# Reshaping a nanobody's loops against a bacterial dehydratase

The target is a putative pterin-4-alpha-carbinolamine dehydratase from bacteria: MNDLTQKRCVPCEGGVPPLAKPEVEKLLAQVPGWELDGKWITKEFQFKNFVEAMKYVNRAAAVAEEEGHHPDIHIHYNGVRFDIWTHAINGLSENDFILAAKIDALQGR

The starting binder is a nanobody (VHH) of 114 residues: QVQLVESGGGLVQAGGSLRLSCAASGSISSVFSAGWYRQAPGKQRELVAAITKEDYLYYADSVKGRFTLSRDNAKNTVYLQMNSLKPEDTAVYYCNVADRRNYWGQGTQVTVSS

Here is the predicted structure of the unmutated complex.
Amino acid sequence: MNDLTQKRCVPCEGGVPPLAKPEVEKLLAQVPGWELDGKWITKEFQFKNFVEAMKYVNRAAAVAEEEGHHPDIHIHYNGVRFDIWTHAINGLSENDFILAAKIDALQGR
Amino acid sequence: QVQLVESGGGLVQAGGSLRLSCAASGSISSVFSAGWYRQAPGKQRELVAAITKEDYLYYADSVKGRFTLSRDNAKNTVYLQMNSLKPEDTAVYYCNVADRRNYWGQGTQVTVSS
């Protein structure tokens, strides 16, 4: 069980700075395979076919809706890329990593 | 294409030690992130330990102080030293390695008997 998967996303107010690089790296270690890409973290998943990709996307969407924090989802047949960032602060918050960890936890289920 | 070869699993008595290895072959960057996951029967896969490309380390609370992750970039190999093993550590252990794409090992069984 990942420490981040036990947390809940909280509303992020604008006017606070995004996480600094050392904090981002500490959190990235808890979501292996996610990469920093400018202002967001990103991870690509590959599935056997379109049906399996869409099942995973719908499960991820349910998690995002429950947390009140949502990824950008890019679907290319059986490949899915999630991009996660916090618009209110124009950068990364702990919420982005909480959501990433919960999406990762859907693998192996 | 990158292939991962996992080794070092097996049966050990409680209190014992095992060292898992995960060697990456093929076209992998000399700097990569890596992690070890485990999955016990009927349970969800959980992250055990990980290291970022910038050498930040993570350990699950259940293994802190007992497990040590290390990475040898020259050999493209990741290790998990598991000391003071408990029956609850019994699981299939999976290596994950990433440089832009994510690669997974087939898993290696670790069984800790009382």

The site on the target includes a helix carrying E25, K26, L28, A29 and Q30, a loop at P32 and G33, and strands bearing the charged E35, K43 and E44. The nanobody's CDR2 loop faces the helix, while CDR3 faces the loop and strands. Numbering runs sequentially along each chain and follows no antibody scheme.

All structures and binding changes here are predicted by computer, and none is measured in the lab. Each mutant is built from and compared with the best design so far, called the parent. Substitutions are always in the nanobody.

## 1. Positions 56, 58 and 102

Problem: Binder Y56 rests on target E25, Y58 covers target A29 and Q30, and N102 hydrogen-bonds to the target's G33 backbone. What follows from Y to N at position 56, Y to L at 58 and N to D at 102?

Solution: Predicted affinity falls, and the parent stays. The mutant cannot be placed reliably, so its contacts cannot identify a culprit.

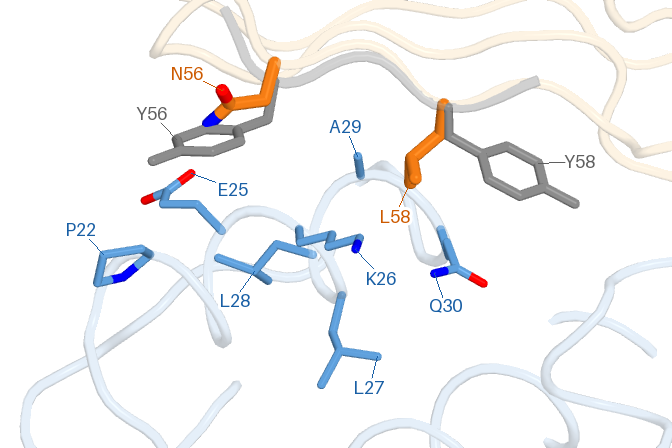
Y to N at 56 and Y to L at 58, overlaid on the parent's pose near target E25, A29 and Q30, with old side chains gray, new ones orange and target residues blue. Dashes in these pictures mark polar contacts in a single prediction; the text goes by what most predictions agree on, which may be fewer bonds.

## 2. Positions 98 and 101

Problem: Binder A98 sits against target G33, and R101 grazes target Q46. How do A to G at position 98 and R to S at 101 fare?

Solution: The mutant comes out ahead in the prediction and becomes the parent. G98 only brushes target G33 and E35, as S101 does target E44, while binder Y56 gains target K26. Less bulk may let CDR3 settle more comfortably.

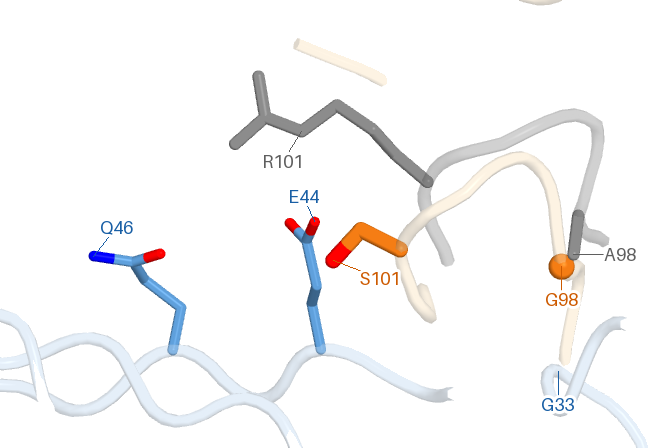
A to G at 98 and R to S at 101, beside target G33, E44 and Q46.

## 3. Positions 31, 54 and 102

Problem: Binder V31 has no lasting contact, E54 pairs with target K21 but also presses on target E25, and N102 leans on target K43. What about V to A at position 31, E to A at 54 and N to S at 102?

Solution: Predicted affinity rises sharply, and all three are kept. A31 stays uninvolved, A54 and S102 touch the target lightly, and binder S101 settles against target E44. Relief of repulsion between glutamates is plausible, though no substitution is tested alone.

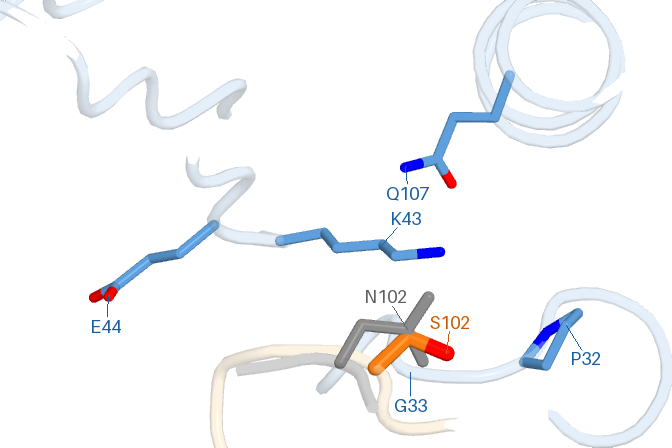
N to S at 102, among target P32, G33, K43 and E44.

## 4. Positions 56 and 99

Problem: Binder Y56 lies across target E25, K26 and A29, and D99 sits near the similarly charged target E35. What do Y to R at position 56 and D to Y at 99 do?

Solution: Predicted binding is greatly reduced, and neither is kept. No dependable pose emerges, though losing the aromatic ring on the helix may contribute.

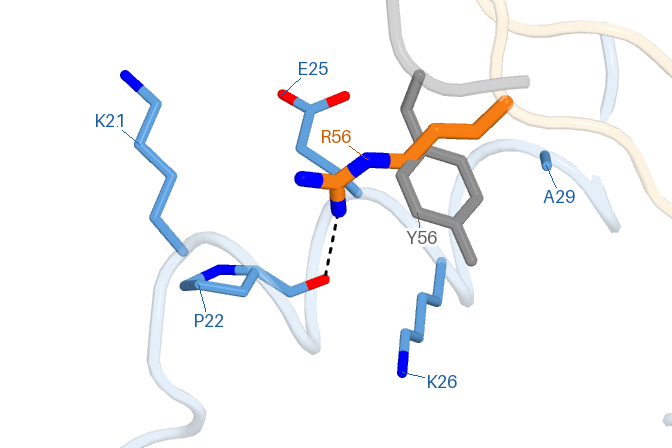
Y to R at 56, near target E25, K26 and A29.

## 5. Positions 53, 58 and 102

Problem: Binder K53 forms a salt bridge with target E35, Y58 covers target A29 and Q30, and S102 skims the target around P32 and K43. How do K to N at position 53, Y to W at 58 and S to I at 102 compare?

Solution: The set is computed to be strongly unfavorable and is dropped. With the placement uncertain, the lost charge and added bulk are only suspects.

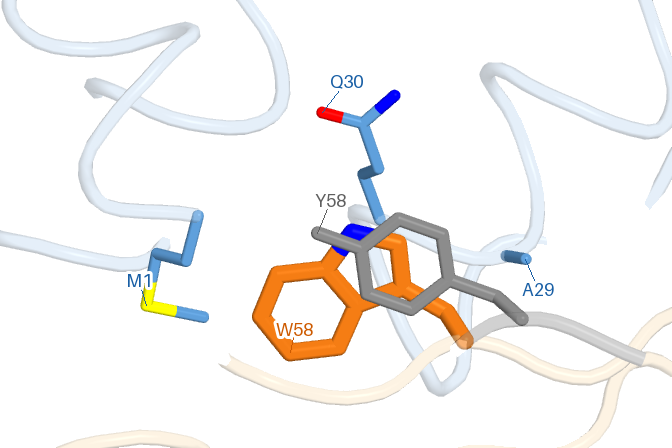
Y to W at 58, near target M1, A29 and Q30.

## 6. Positions 58 and 99

Problem: Binder Y58 still covers target A29 and Q30, and D99 still neighbors target E35. What comes of Y to L at position 58 and D to N at 99?

Solution: Predicted binding is improved, giving a new parent. Leucine keeps the tyrosine's partners, N99 lightly touches target E35, and binder R100 gains packing there and a salt bridge to target D37. Removing a negative charge probably suits this acidic patch. Leucine also appeared in mutant 1, a reminder that a losing set can contain an acceptable substitution.

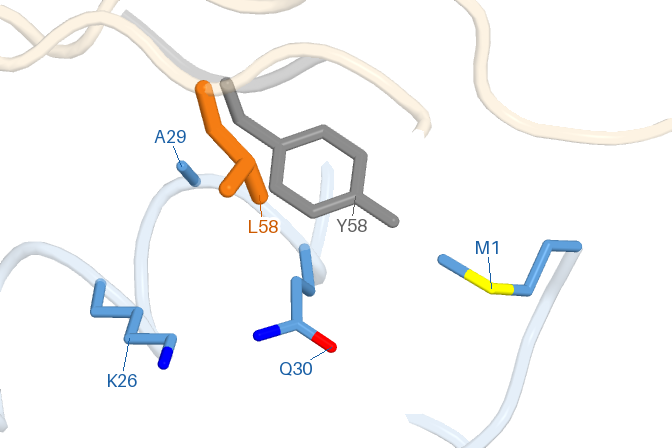
Y to L at 58, beside target M1, K26, A29 and Q30.

## 7. Positions 58 and 100

Problem: Binder L58 contacts target A29 and Q30, while R100 has salt bridges to target E35 and D37 and backbone hydrogen bonds to E35 and E44. What about L to V at position 58 and R to H at 100?

Solution: The mutant is far inferior by the score and is discarded. Valine reaches only target A29, and histidine lies against target E44 and Q46 without arginine's polar bonds. Both side chains may be too short.

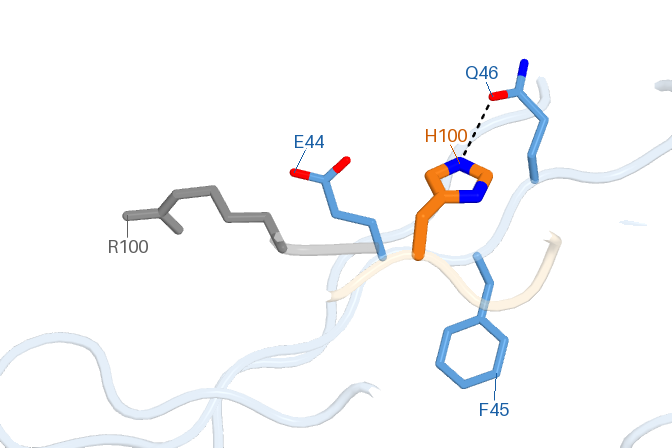
R to H at 100 near target E44, F45 and Q46, with the parent overlaid on the mutant's pose.

## 8. Position 96

Problem: Binder N96 hardly reaches target P32 and G33. What does N to V at position 96 change?

Solution: Predicted affinity rises, and valine is carried forward. It packs against target P32, as binder S102 now does, and binder L58 gains target M1. Binder R100 shifts its packing to target E44 and loses the D37 salt bridge. A nonpolar side chain likely suits the proline ring better than an amide.

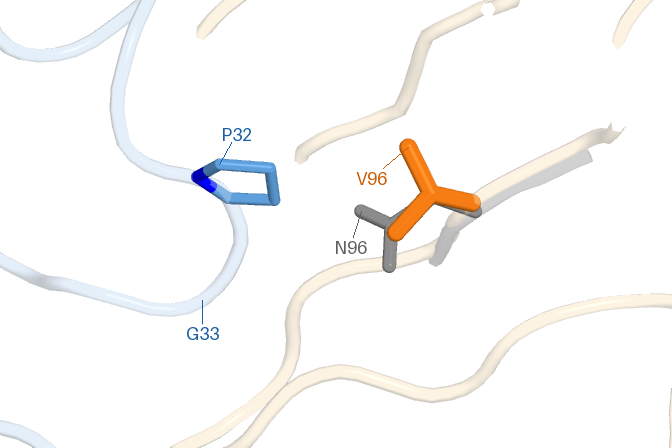
N to V at 96, beside target P32 and G33.

## 9. Position 56

Problem: Binder Y56 rests on target E25 and K26. What does Y to R at position 56 do alone?

Solution: Predicted affinity falls steeply, so tyrosine stays. The pose moves, and arginine touches target E25 without forming a salt bridge. The ring probably fits this surface better, and target K26 may repel a positive charge.

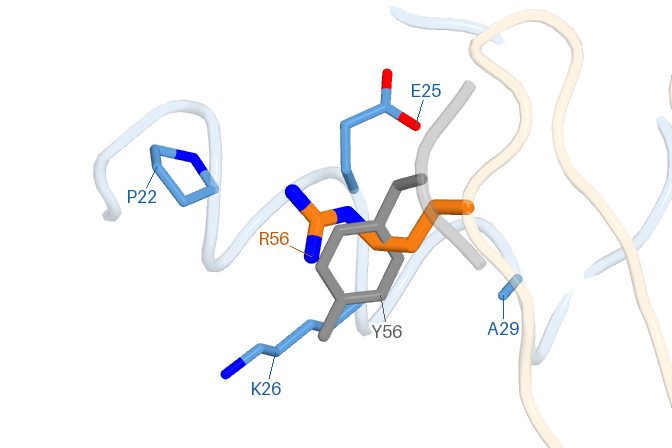
Y to R at 56, beside target P22, E25, K26 and A29.

## 10. Positions 100 and 101

Problem: The backbone of binder R100 bonds to target E35 and E44, and S101 bonds to the target's E44 backbone. How do R to W at position 100 and S to R at 101 fare?

Solution: The pair comes out far behind in the prediction and is dropped. Tryptophan finds no stable partner, although R101 bridges to target E44 and hydrogen-bonds to target Q46. These side-chain links apparently cannot replace the backbone bonds.

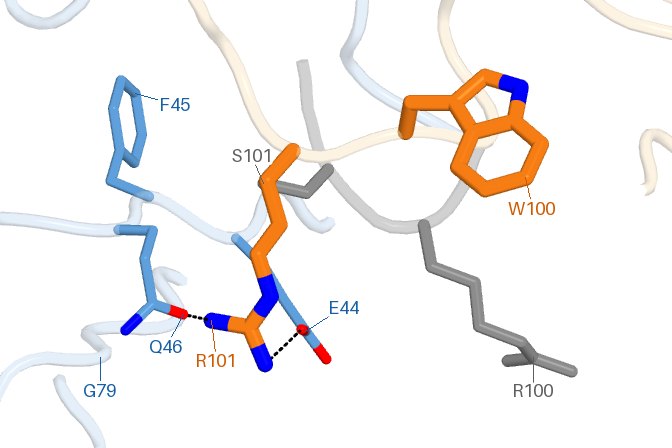
R to W at 100 and S to R at 101 near target E44 and Q46, with the parent overlaid on the mutant's pose.

## 11. Positions 98, 101 and 102

Problem: Binder G98 brushes target G33 and E35, S101 holds the target's E44 backbone, and S102 contacts target P32 and K43. What follows from G to A at position 98, S to R at 101 and S to Q at 102?

Solution: Predicted binding is much reduced, and the parent stands. A98 meets target G33, R101 pairs with target E44, and Q102 bonds to target K43 and Q107, but binder W104 leaves target P32. Larger residues may push CDR3 out of its close fit.

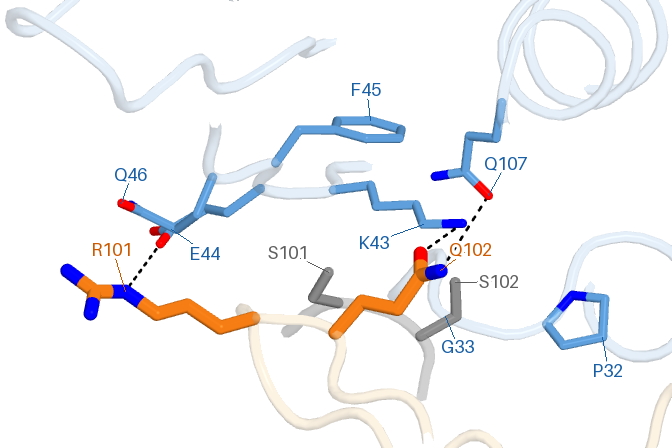
S to R at 101 and S to Q at 102, near target K43, E44 and Q107.

## 12. Positions 99 and 100

Problem: Binder N99 grazes target E35, and R100 bonds to target E35 and E44. What about N to G at position 99 and R to L at 100?

Solution: The pair is computed to be highly unfavorable and is not kept. The nanobody shifts, both new residues make only faint contact, and binder S101 loses its bond to target E44. Leucine may suit the acidic surroundings poorly, and glycine may loosen the loop.

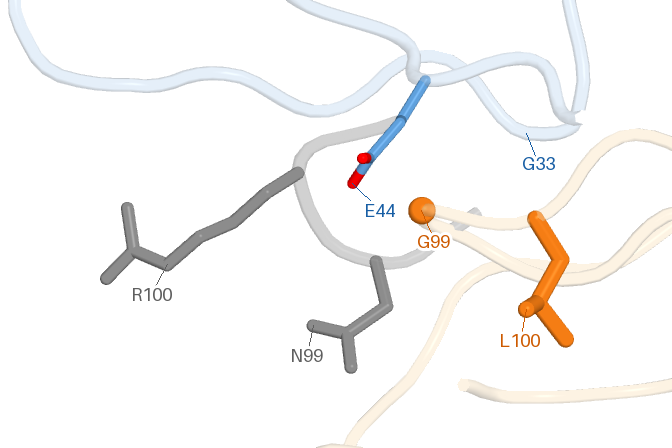
N to G at 99 and R to L at 100 near target G33 and E44, with the parent overlaid on the mutant's pose.

## 13. Position 102

Problem: Binder S102 touches target P32 and hydrogen-bonds to target K43. How does S to L at position 102 compare?

Solution: Predicted affinity falls, and serine remains. Leucine covers target P32 and G33 but gives up the hydrogen bond, while binder V96 and W104 lose the proline. It seems to crowd out its neighbors.

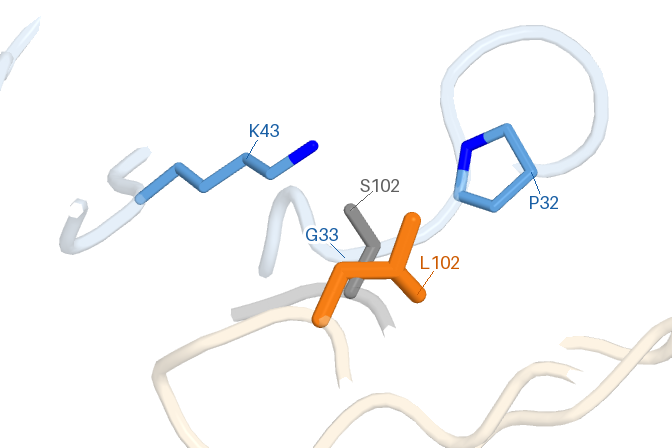
S to L at 102, beside target P32, G33 and K43.

## 14. Positions 58, 101 and 102

Problem: Binder L58 contacts target M1, K26, A29 and Q30, while S101 and S102 hold target E44, P32 and K43. What do L to Y at position 58, S to L at 101 and S to N at 102 do?

Solution: By the score this mutant is far inferior, and the parent stays. In an altered pose, Y58 keeps only target A29 and Q30, L101 lies on target E44 and F45, and N102 bonds to the target's P32 backbone. Losing serine's bond to target E44 may be part of the cost.

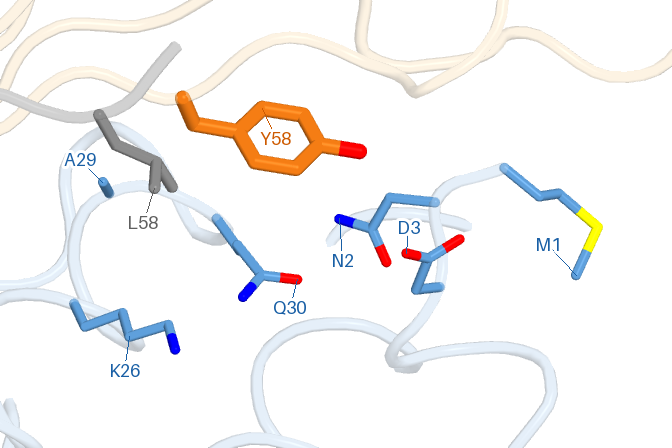
L to Y at 58, near target M1, K26, A29 and Q30.

## 15. Position 100

Problem: Binder R100 lies against target E44 and bonds through its backbone to target E35 and E44. What does R to K at position 100 change?

Solution: Predicted binding is essentially unchanged, and arginine is retained. Lysine reproduces the same contacts, suggesting that either long, positive side chain serves here.

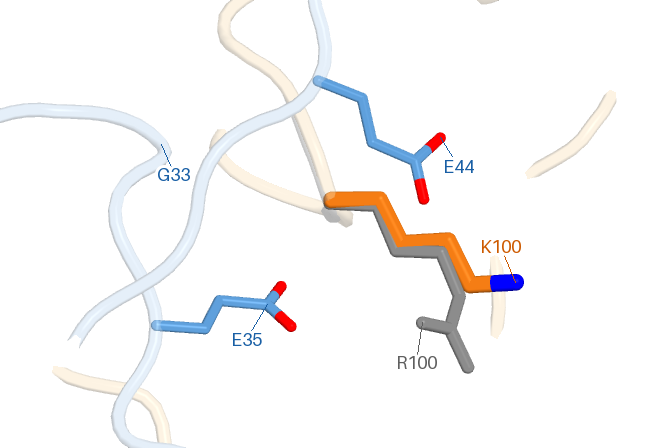
R to K at 100, beside target G33, E35 and E44.

## 16. Positions 52 and 54

Problem: Binder T52 hydrogen-bonds to target E25 and nestles against target L28 and A29, while A54 skims the same glutamate. How do T to Q at position 52 and A to R at 54 fare?

Solution: Predicted affinity falls sharply, and both are dropped. No trustworthy placement is found, perhaps because longer side chains cannot fit so near the helix.

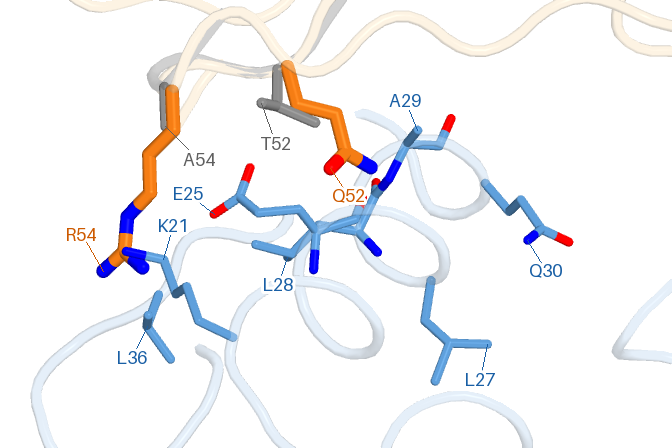
T to Q at 52 and A to R at 54, overlaid on the parent's pose near target E25, L28 and A29.

## 17. Positions 96 and 102

Problem: Binder V96 and S102 both touch target P32, and S102 also bonds to target K43. What about V to N at position 96 and S to N at 102?

Solution: The mutant comes out far behind in the prediction and is set aside. N102 preserves serine's contacts, but N96 scarcely reaches target P32 and binder W104 loses it. Together with mutant 8, this points to the value of nonpolar packing around the proline.

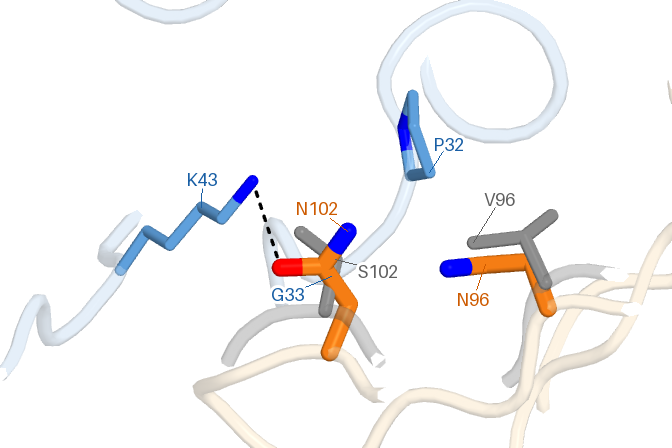
V to N at 96 and S to N at 102, beside target P32, G33 and K43.

## 18. Positions 52, 56 and 98

Problem: Binder T52 and Y56 hold the target helix around E25, and G98 brushes target G33 and E35. What follows from T to R at position 52, Y to H at 56 and G to L at 98?

Solution: Predicted binding is severely reduced, and the parent stays. The pose is too uncertain to explain why, though extra bulk at 52 or 98 could obstruct a close approach.

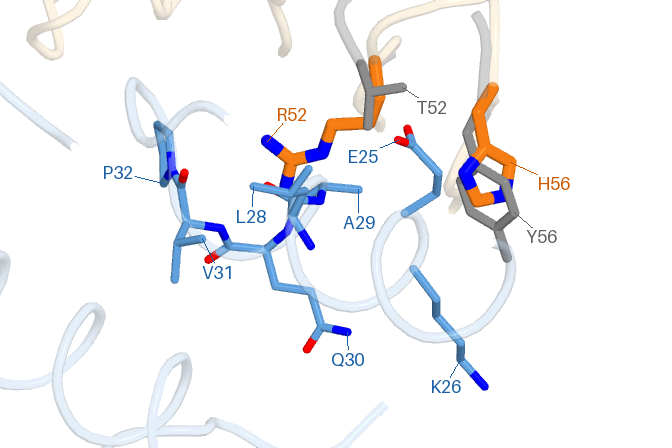
T to R at 52 and Y to H at 56, overlaid on the parent's pose near target E25, K26, L28 and A29.

## What this target wants from a binder

The best design overall is mutant 8: QVQLVESGGGLVQAGGSLRLSCAASGSISSAFSAGWYRQAPGKQRELVAAITKADYLLYADSVKGRFTLSRDNAKNTVYLQMNSLKPEDTAVYYCVVGNRSSYWGQGTQVTVSS

It carries A31, A54, L58, V96, G98, N99, S101 and S102, accumulated through mutants 2, 3, 6 and 8. Its predicted binding is greatly improved over the start, and its interface is modelled with confidence.

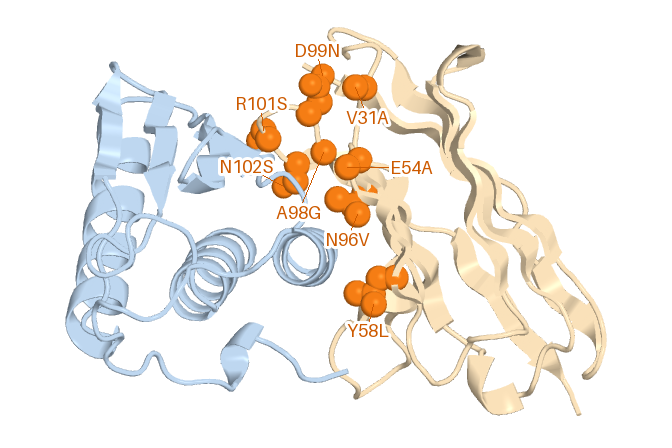
The final complex, with the target pale blue, the binder pale orange and side chains that differ from the start as orange spheres.

Along the target helix, the predictions favor a compact threonine at binder position 52 that bonds to target E25, an aromatic tyrosine at 56 and a leucine at 58. Around target P32, they favor nonpolar packing from binder Y37, V96 and W104, with a small serine at 102 that also bonds to target K43.

Near the target's glutamates, they favor neutral residues at binder positions 54 and 99, while K53 supplies a salt bridge to target E35. Arginine or lysine at 100 and serine at 101 preserve hydrogen bonding to the target's E44 backbone.

The predictions argue against arginine at 56, aromatic or nonpolar replacements at 100, and added bulk at 52, 98, 101 or 102. The evidence is most direct at 56, 96, 100 and 102, where single substitutions are tested, and elsewhere it rests on combinations.